The binder covers a mostly helical face of a DUF3990 domain-containing protein from Bacillota, where leucines and phenylalanines form a hydrophobic patch bordered by lysines and glutamates.

Target sequence: MESKIILFHSDEESKCKKFVEEENSLIISENSKDDIWLGKGMYFWDNKGNANWWKVKQESRHKDKRYSIVIVNAVLNSLLDLTDFEVYMKMEELWQEVCKLCNLDSNVPVGKKLNFLYETLNFEEKYDLIKIYGKYNRTPNKGFFKFDYQSMKSEPTLNIKCIYSIRNEKCIVEKEIKEE

Starting minibinder, 68 residues in three helices: MRELTEKEKQEFFDRISSILIDLLPANDGKAAPEDVALFQKALAKVVEDAGKGHRAFRRIAYGEPDDN

The two are predicted to dock like this:
Amino acid sequence: MESKIILFHSDEESKCKKFVEEENSLIISENSKDDIWLGKGMYFWDNKGNANWWKVKQESRHKDKRYSIVIVNAVLNSLLDLTDFEVYMKMEELWQEVCKLCNLDSNVPVGKKLNFLYETLNFEEKYDLIKIYGKYNRTPNKGFFKFDYQSMKSEPTLNIKCIYSIRNEKCIVEKEIKEE
Amino acid sequence: MRELTEKEKQEFFDRISSILIDLLPANDGKAAPEDVALFQKALAKVVEDAGKGHRAFRRIAYGEPDDN
């Protein structure tokens, strides 16, 4: 049995409808801000609450536009999991060696590293989607998680959000717009 | 930067190939041969291109313009 996950994407209603209705219609982000995230791809949250949070934020910024949430069921067979410590360490080792070989400055945003590996080393043929944790410093760590953790090396937080970038739609087995 | 010797190319190929194989899921301690071939084919091209010079990689990595 293949491992599966339900993922959530917030976007303009018209883009969401097109994505759900058409094959090979991923909403690929190519702007420069994706360089600090996962580069090219369609970006998803791993839970409904984060997708709703993002939708509300975008609606407040763009009051003339309607936003929707797309739900996908995706298989994880071709996952590049950068939240796995061993995968992360191997990817860092890989990047450093590739930069030595190709005479590149290794200090670039991770999205550029991923775009390079996908373009030059056939990652696009093996890894349909990428998983990371994103740090969102503006989310206050008050309320339910509040405690004096000054002496602790770690603490519970809402500031870390799980993000997927889907680069190849073949990992998507079902897609639909979330009913309000 | 000077061209890579054939020994240097082989050393890069061997090191990077090992890392790529370690990133692949293993069955009975071995990655699937088709997955290994997928990465090694691409790596061989990158090693050969690096031996000839590095301008194309800078364009891909940084978005620098081509030589024109």

Computation supplies every structure and every judgment about binding here; nothing is measured. Each round mutates the best design so far, called the baseline. Residues cited from 79 upward are the target's, and lower numbers are the binder's.

Round 1 makes L24Y/H54I/F57W, and with these present the binder's hold is predicted to loosen sharply. Tyr24 still meets target Lys126, Trp57 still lies against Cys102, Leu104 and Phe116, and position 54 remains without a steady partner. The losses appear elsewhere: binder Ile19, Leu23 and Phe39 lose their packing against Lys90, Val87 and Tyr127, respectively. No single mutation can be blamed.

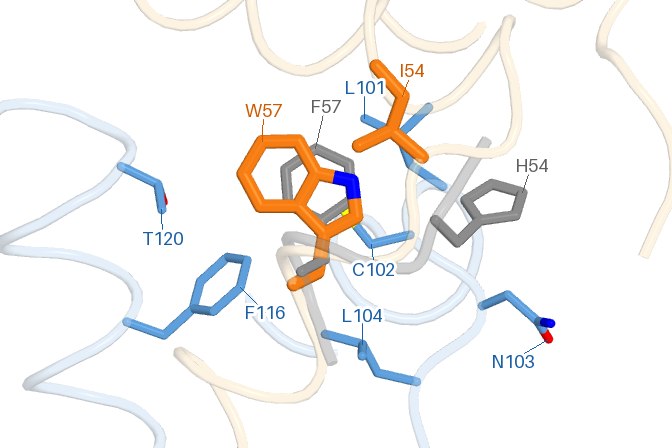
F57W and H54I near target Cys102, Leu104 and Phe116, with old side chains gray, new ones orange and target residues blue. Dashes in these pictures mark polar contacts in a single prediction; the text counts only contacts that most of the models share.

In round 2, modelling I19N/F57W/Y62Q suggests roughly unchanged binding, so the baseline stays. Polar Asn19 keeps target Glu93 and Leu94 but gives up Lys90 and Glu97. Trp57 loses Leu104, while Gln62 leaves Val108 but preserves the tyrosine's hydrogen bond to the Asp105 backbone. Tryptophan at 57 thus appears tolerable, at least in this company.

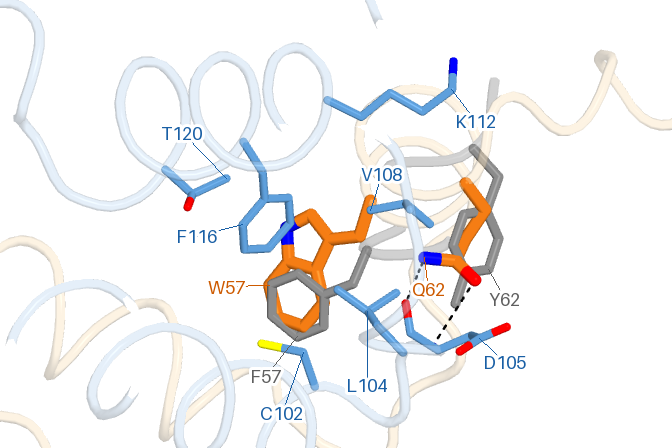
Y62Q and F57W beside target Leu104, Asp105, Val108 and Phe116.

Round 3 tests V46L, whose computed effect on binding is about neutral. Valine touches target Thr120, whereas the longer leucine reaches Leu101, Cys102 and Leu121. Reaching these hydrophobic neighbors brings no evident benefit, and the baseline keeps valine.

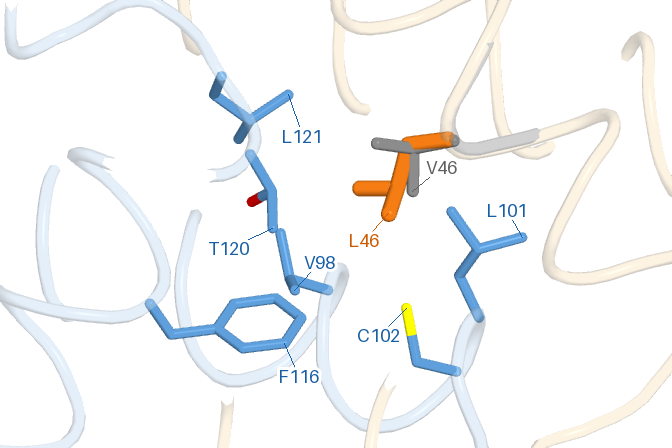
V46L among target Leu101, Cys102, Thr120 and Leu121.

For D22E/L23V/F39S in round 4, the predicted change in binding is a large decrease. The variant cannot be placed reliably, so its contacts are unknown. In the baseline, Asp22 pairs with target Lys90, Leu23 covers Val87, Lys90 and Met91, and Phe39 sits among Asn122, Phe123, Lys126 and Tyr127. Shrinking both hydrophobic residues, one to a polar serine, plausibly removes too much packing.

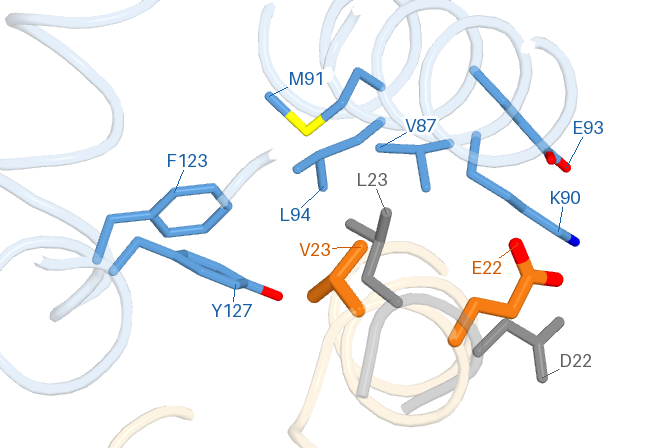
L23V and D22E, laid onto the earlier design's pose, near target Val87, Lys90 and Met91.

Round 5 brings D22E/L23V/F57I, with which the binder's grip is expected to weaken greatly. Glu22 preserves the salt bridge to target Lys90, but Val23 no longer reaches Val87 or Met91, and Ile57 loses Leu104. The shortened side chain at 23 is a reasonable suspect here and in round 4, though it is never separated from D22E.

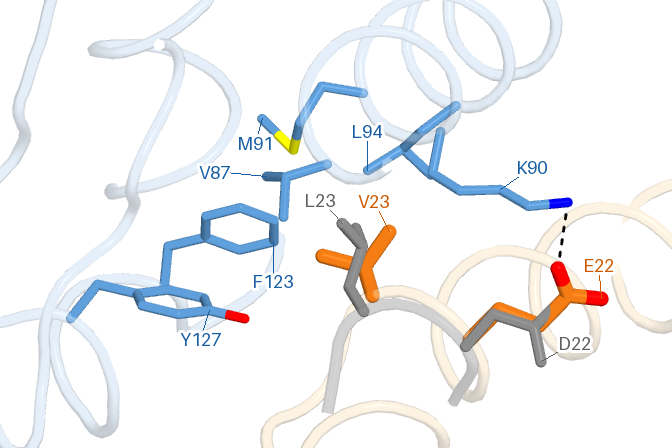
L23V and D22E facing target Val87, Lys90, Met91 and Tyr127.

Modelling F12M/I19V/Y62G in round 6 suggests much poorer binding, and no trustworthy bound arrangement emerges. In the baseline, Phe12 covers target Lys100 and Leu101, Ile19 lies along the helix around Leu94, and Tyr62 meets Leu104 and Val108. Every replacement is smaller, so packing may thin at several places at once.

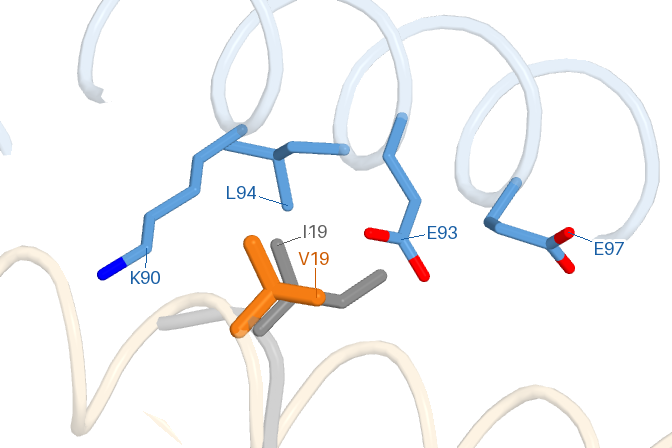
I19V alongside target Lys90, Glu93, Leu94 and Glu97.

Round 7 introduces A42K/V46I/A61T, and the computed effect is strongly unfavorable. Ile46 adds target Leu121, but Lys42 loses it, and Thr61 exchanges Leu104 and Phe116 for Val108. Both original alanines face hydrophobic side chains, where a charged or polar replacement probably fits less well.

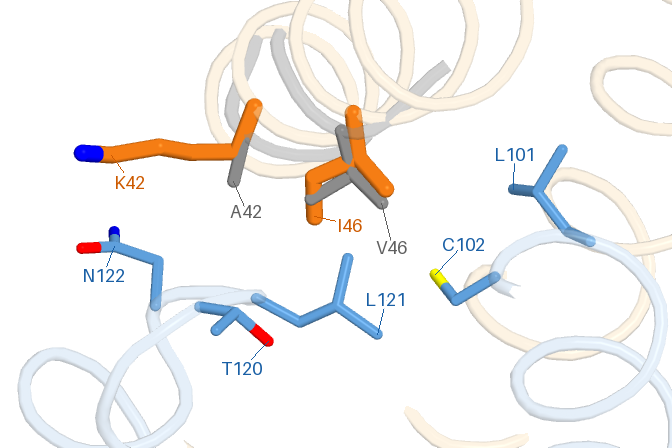
V46I and A42K near target Thr120, Leu121 and Asn122.

For L43R in round 8, predicted binding falls steeply. Leu43 rests against target Leu121, while the arginine variant finds no dependable placement. Because this mutation comes alone, the loss belongs to it. Burying a charge probably disturbs either the interface or the packing of the binder's own helices.

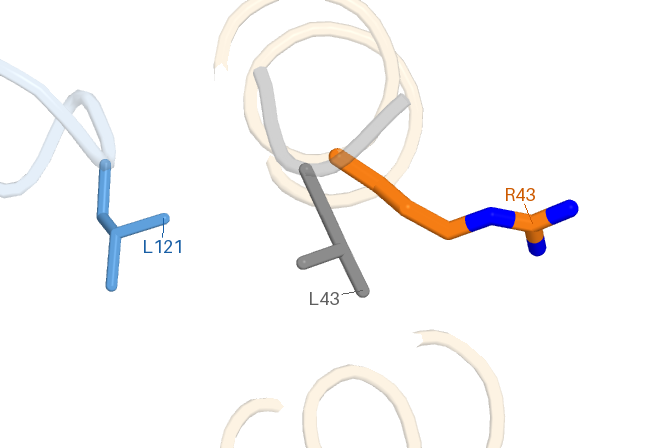
L43R beside target Leu121.

With I19L/A42I/I60K present in round 9, the modelled hold slackens severely. Leu19 keeps most of isoleucine's partners. Ile42 retains target Leu121 and Asn122, but nearby binder Leu38 loses its packing and backbone hydrogen bond with Asn122, perhaps through crowding. Lys60 stays beside Glu119 yet gives up Phe116 and Thr120, a surface likely better matched by isoleucine.

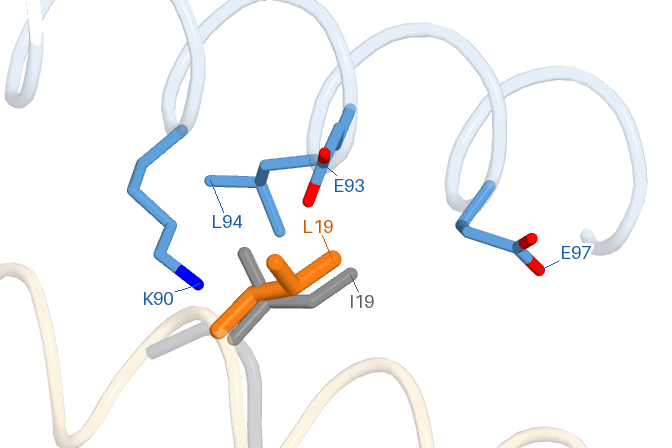
I19L against target Lys90, Glu93, Leu94 and Glu97.

Round 10 applies D22S/P25I/K41S, and modelling suggests better binding; this becomes the baseline. Ser22 touches target Lys90 without the former salt bridge, Ile25 loses proline's contact with Lys126, and Ser41 only grazes Asn122, where lysine had no steady partner. Meanwhile binder Leu23 gains Phe123, though losing its backbone hydrogen bond to Tyr127, and Ala26 gains Glu86 and Val87. Removing proline may let the end of the first helix settle differently, but the mutations are not tested separately.

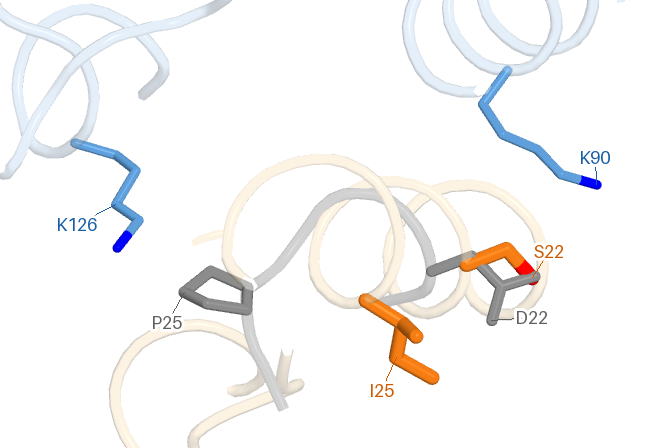
D22S and P25I with target Lys90 and Lys126.

Round 11 tests A50P, whose computed effect is favorable, and it too is carried forward. Proline touches target Leu101 just as alanine does. Around it, binder Val46 moves from Thr120 to Leu101, and His54 gains hydrogen bonds to the backbone of Cys102 and Asn103, while Ile16 loses Val98 and Phe57 loses Cys102. Proline's restricted backbone may set the start of the third helix in a useful position.

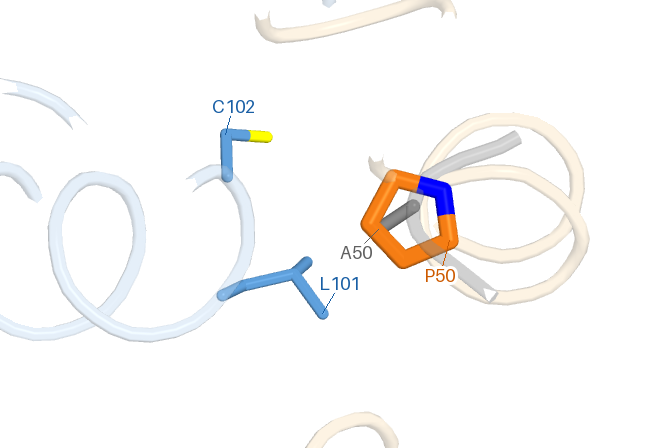
A50P next to target Leu101 and Cys102.

For I19F in round 12, the predicted change is essentially none, and isoleucine stays. Phenylalanine meets the same target residues, Glu93, Leu94 and Glu97, while binder Ile16 regains Val98. The site seems to have room for a ring without rewarding it.

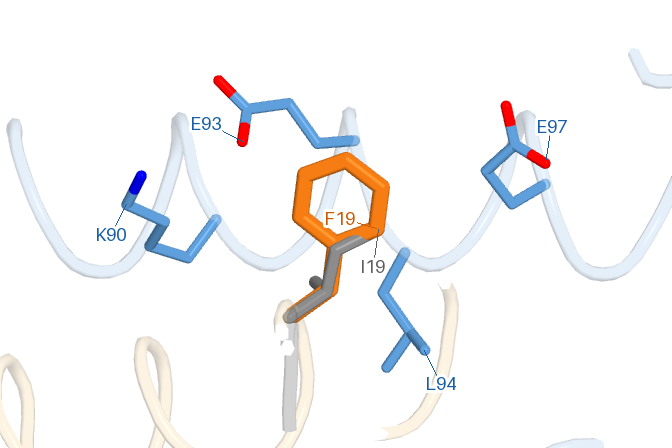
I19F beside target Glu93, Leu94 and Glu97.

With L38V in round 13, the binder's hold is expected to stay about level, so the baseline stands. Valine loses target Lys126 but keeps Asn122 and Glu125. The hydrogen bond to Asn122 comes from the binder's backbone, which may explain why a shorter side chain suffices.

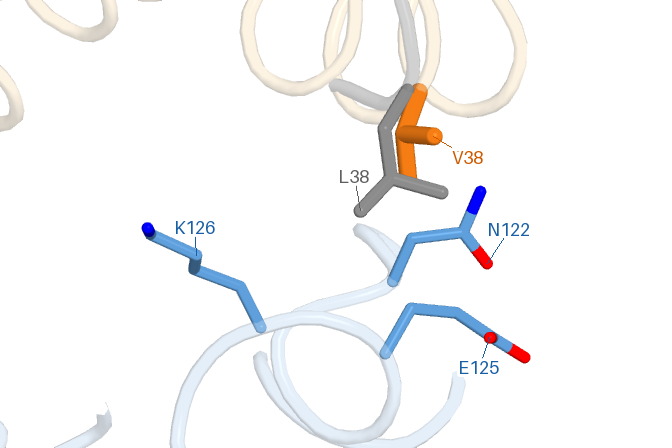
L38V near target Asn122, Glu125 and Lys126.

Modelling R59Y in round 14 suggests little change in binding, and arginine is retained. Its salt bridge with target Glu119 disappears in the variant, and tyrosine finds no lasting partner. The pair probably contributes little, as is common where water competes for the charges.

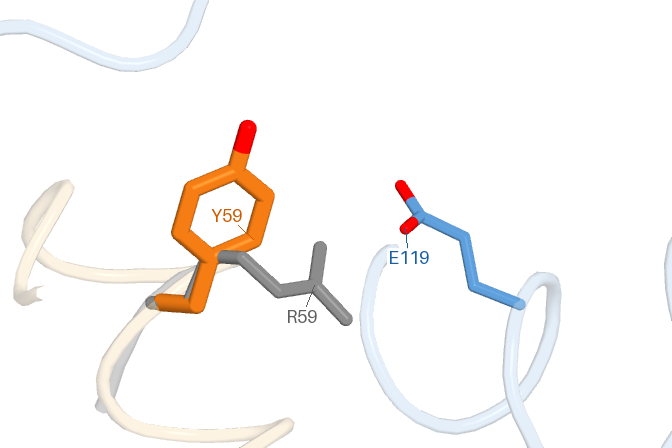
R59Y with target Glu119.

Round 15 combines L23G/F39Y/A42L, and the computed effect is heavily unfavorable. The binder shifts, and none of the mutated positions keeps a steady contact with the target, releasing Met91, Leu121 and Phe123 among others. Glycine removes a side chain and tends to destabilize helices, while tyrosine's hydroxyl and leucine's bulk may not fit a close interface. Any of these could contribute.

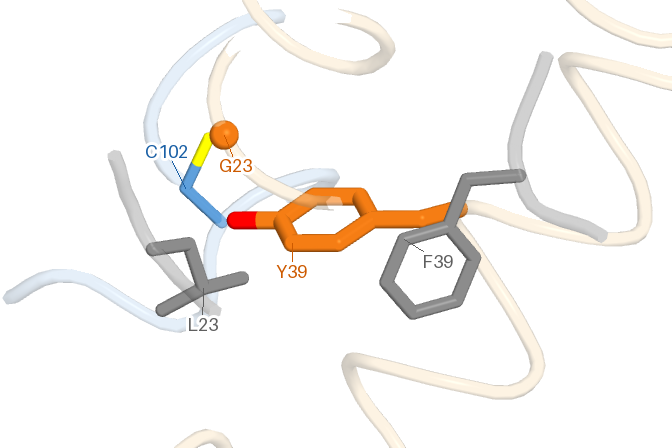
F39Y and L23G, with the old binder laid onto the new pose and target Cys102 drawn.

For L20N/D28E/V47E in round 16, predicted binding drops far below the baseline. Asn20 loses target Phe123 and only brushes Leu94, and Glu47 scarcely reaches valine's partner, Leu101. Glu28 keeps aspartate's salt bridge to Lys126 but not its hydrogen bond to Tyr127. Polar groups facing the hydrophobic patch are a likely cause, although the lost hydrogen bond may also matter.

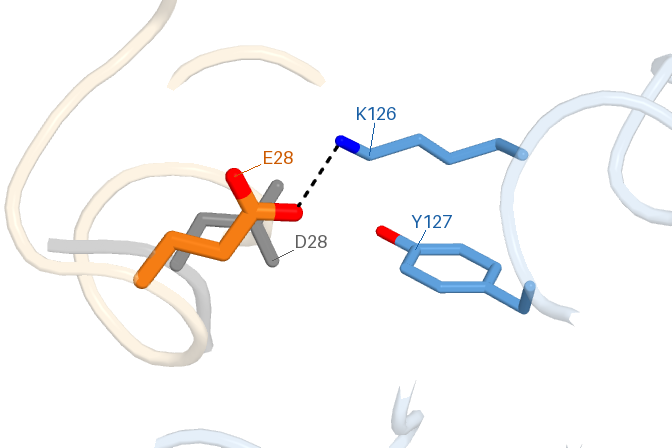
D28E beside target Lys126 and Tyr127.

The best design overall is that of round 11, carrying D22S/P25I/K41S/A50P. It is predicted to bind far better than the start, with a confidently modelled interface.

Final sequence: MRELTEKEKQEFFDRISSILISLLIANDGKAAPEDVALFQSALAKVVEDPGKGHRAFRRIAYGEPDDN

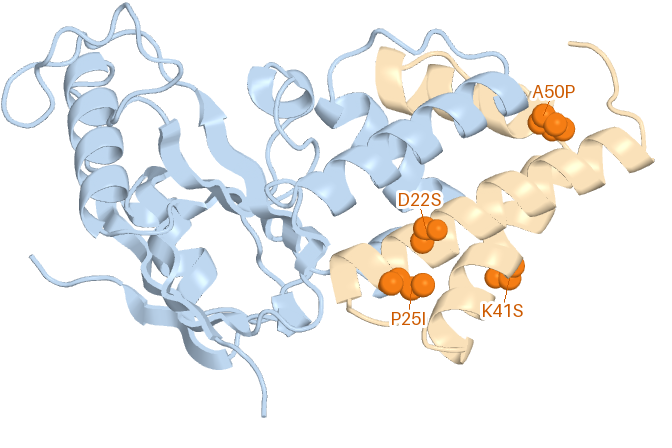
The whole final complex, with the target pale blue, the binder pale orange and side chains that differ from the start as orange spheres.

The predictions favor a binder that keeps the target's hydrophobic patch covered: aliphatic Leu20 and Leu23 over Leu94, Met91 and Phe123, aromatic Phe39 at Phe123, and small Ala42 at Leu121. Nonpolar binder residues Phe12, Ile16, Val46, Val47 and Pro50 surround Leu101, while Phe57 and Ile60 cover Phe116. Polar contacts complete the interface, with binder Asn27 and His54 hydrogen-bonding to target backbone, and Asp28 and Asp35 pairing with Lys126.

Single mutations support proline at 50 and leucine over arginine at 43, whereas Ser22, Ile25 and Ser41 are favored only as a set. Positions 19, 38 and 46 each accept another hydrophobic side chain, and the salt bridges from 22 and 59 appear dispensable. Combined mutations, which are weaker evidence for any one position, argue against shrinking Leu23, making Phe39 more polar, enlarging Ala42, or placing polar or charged groups at 20, 47 and 60.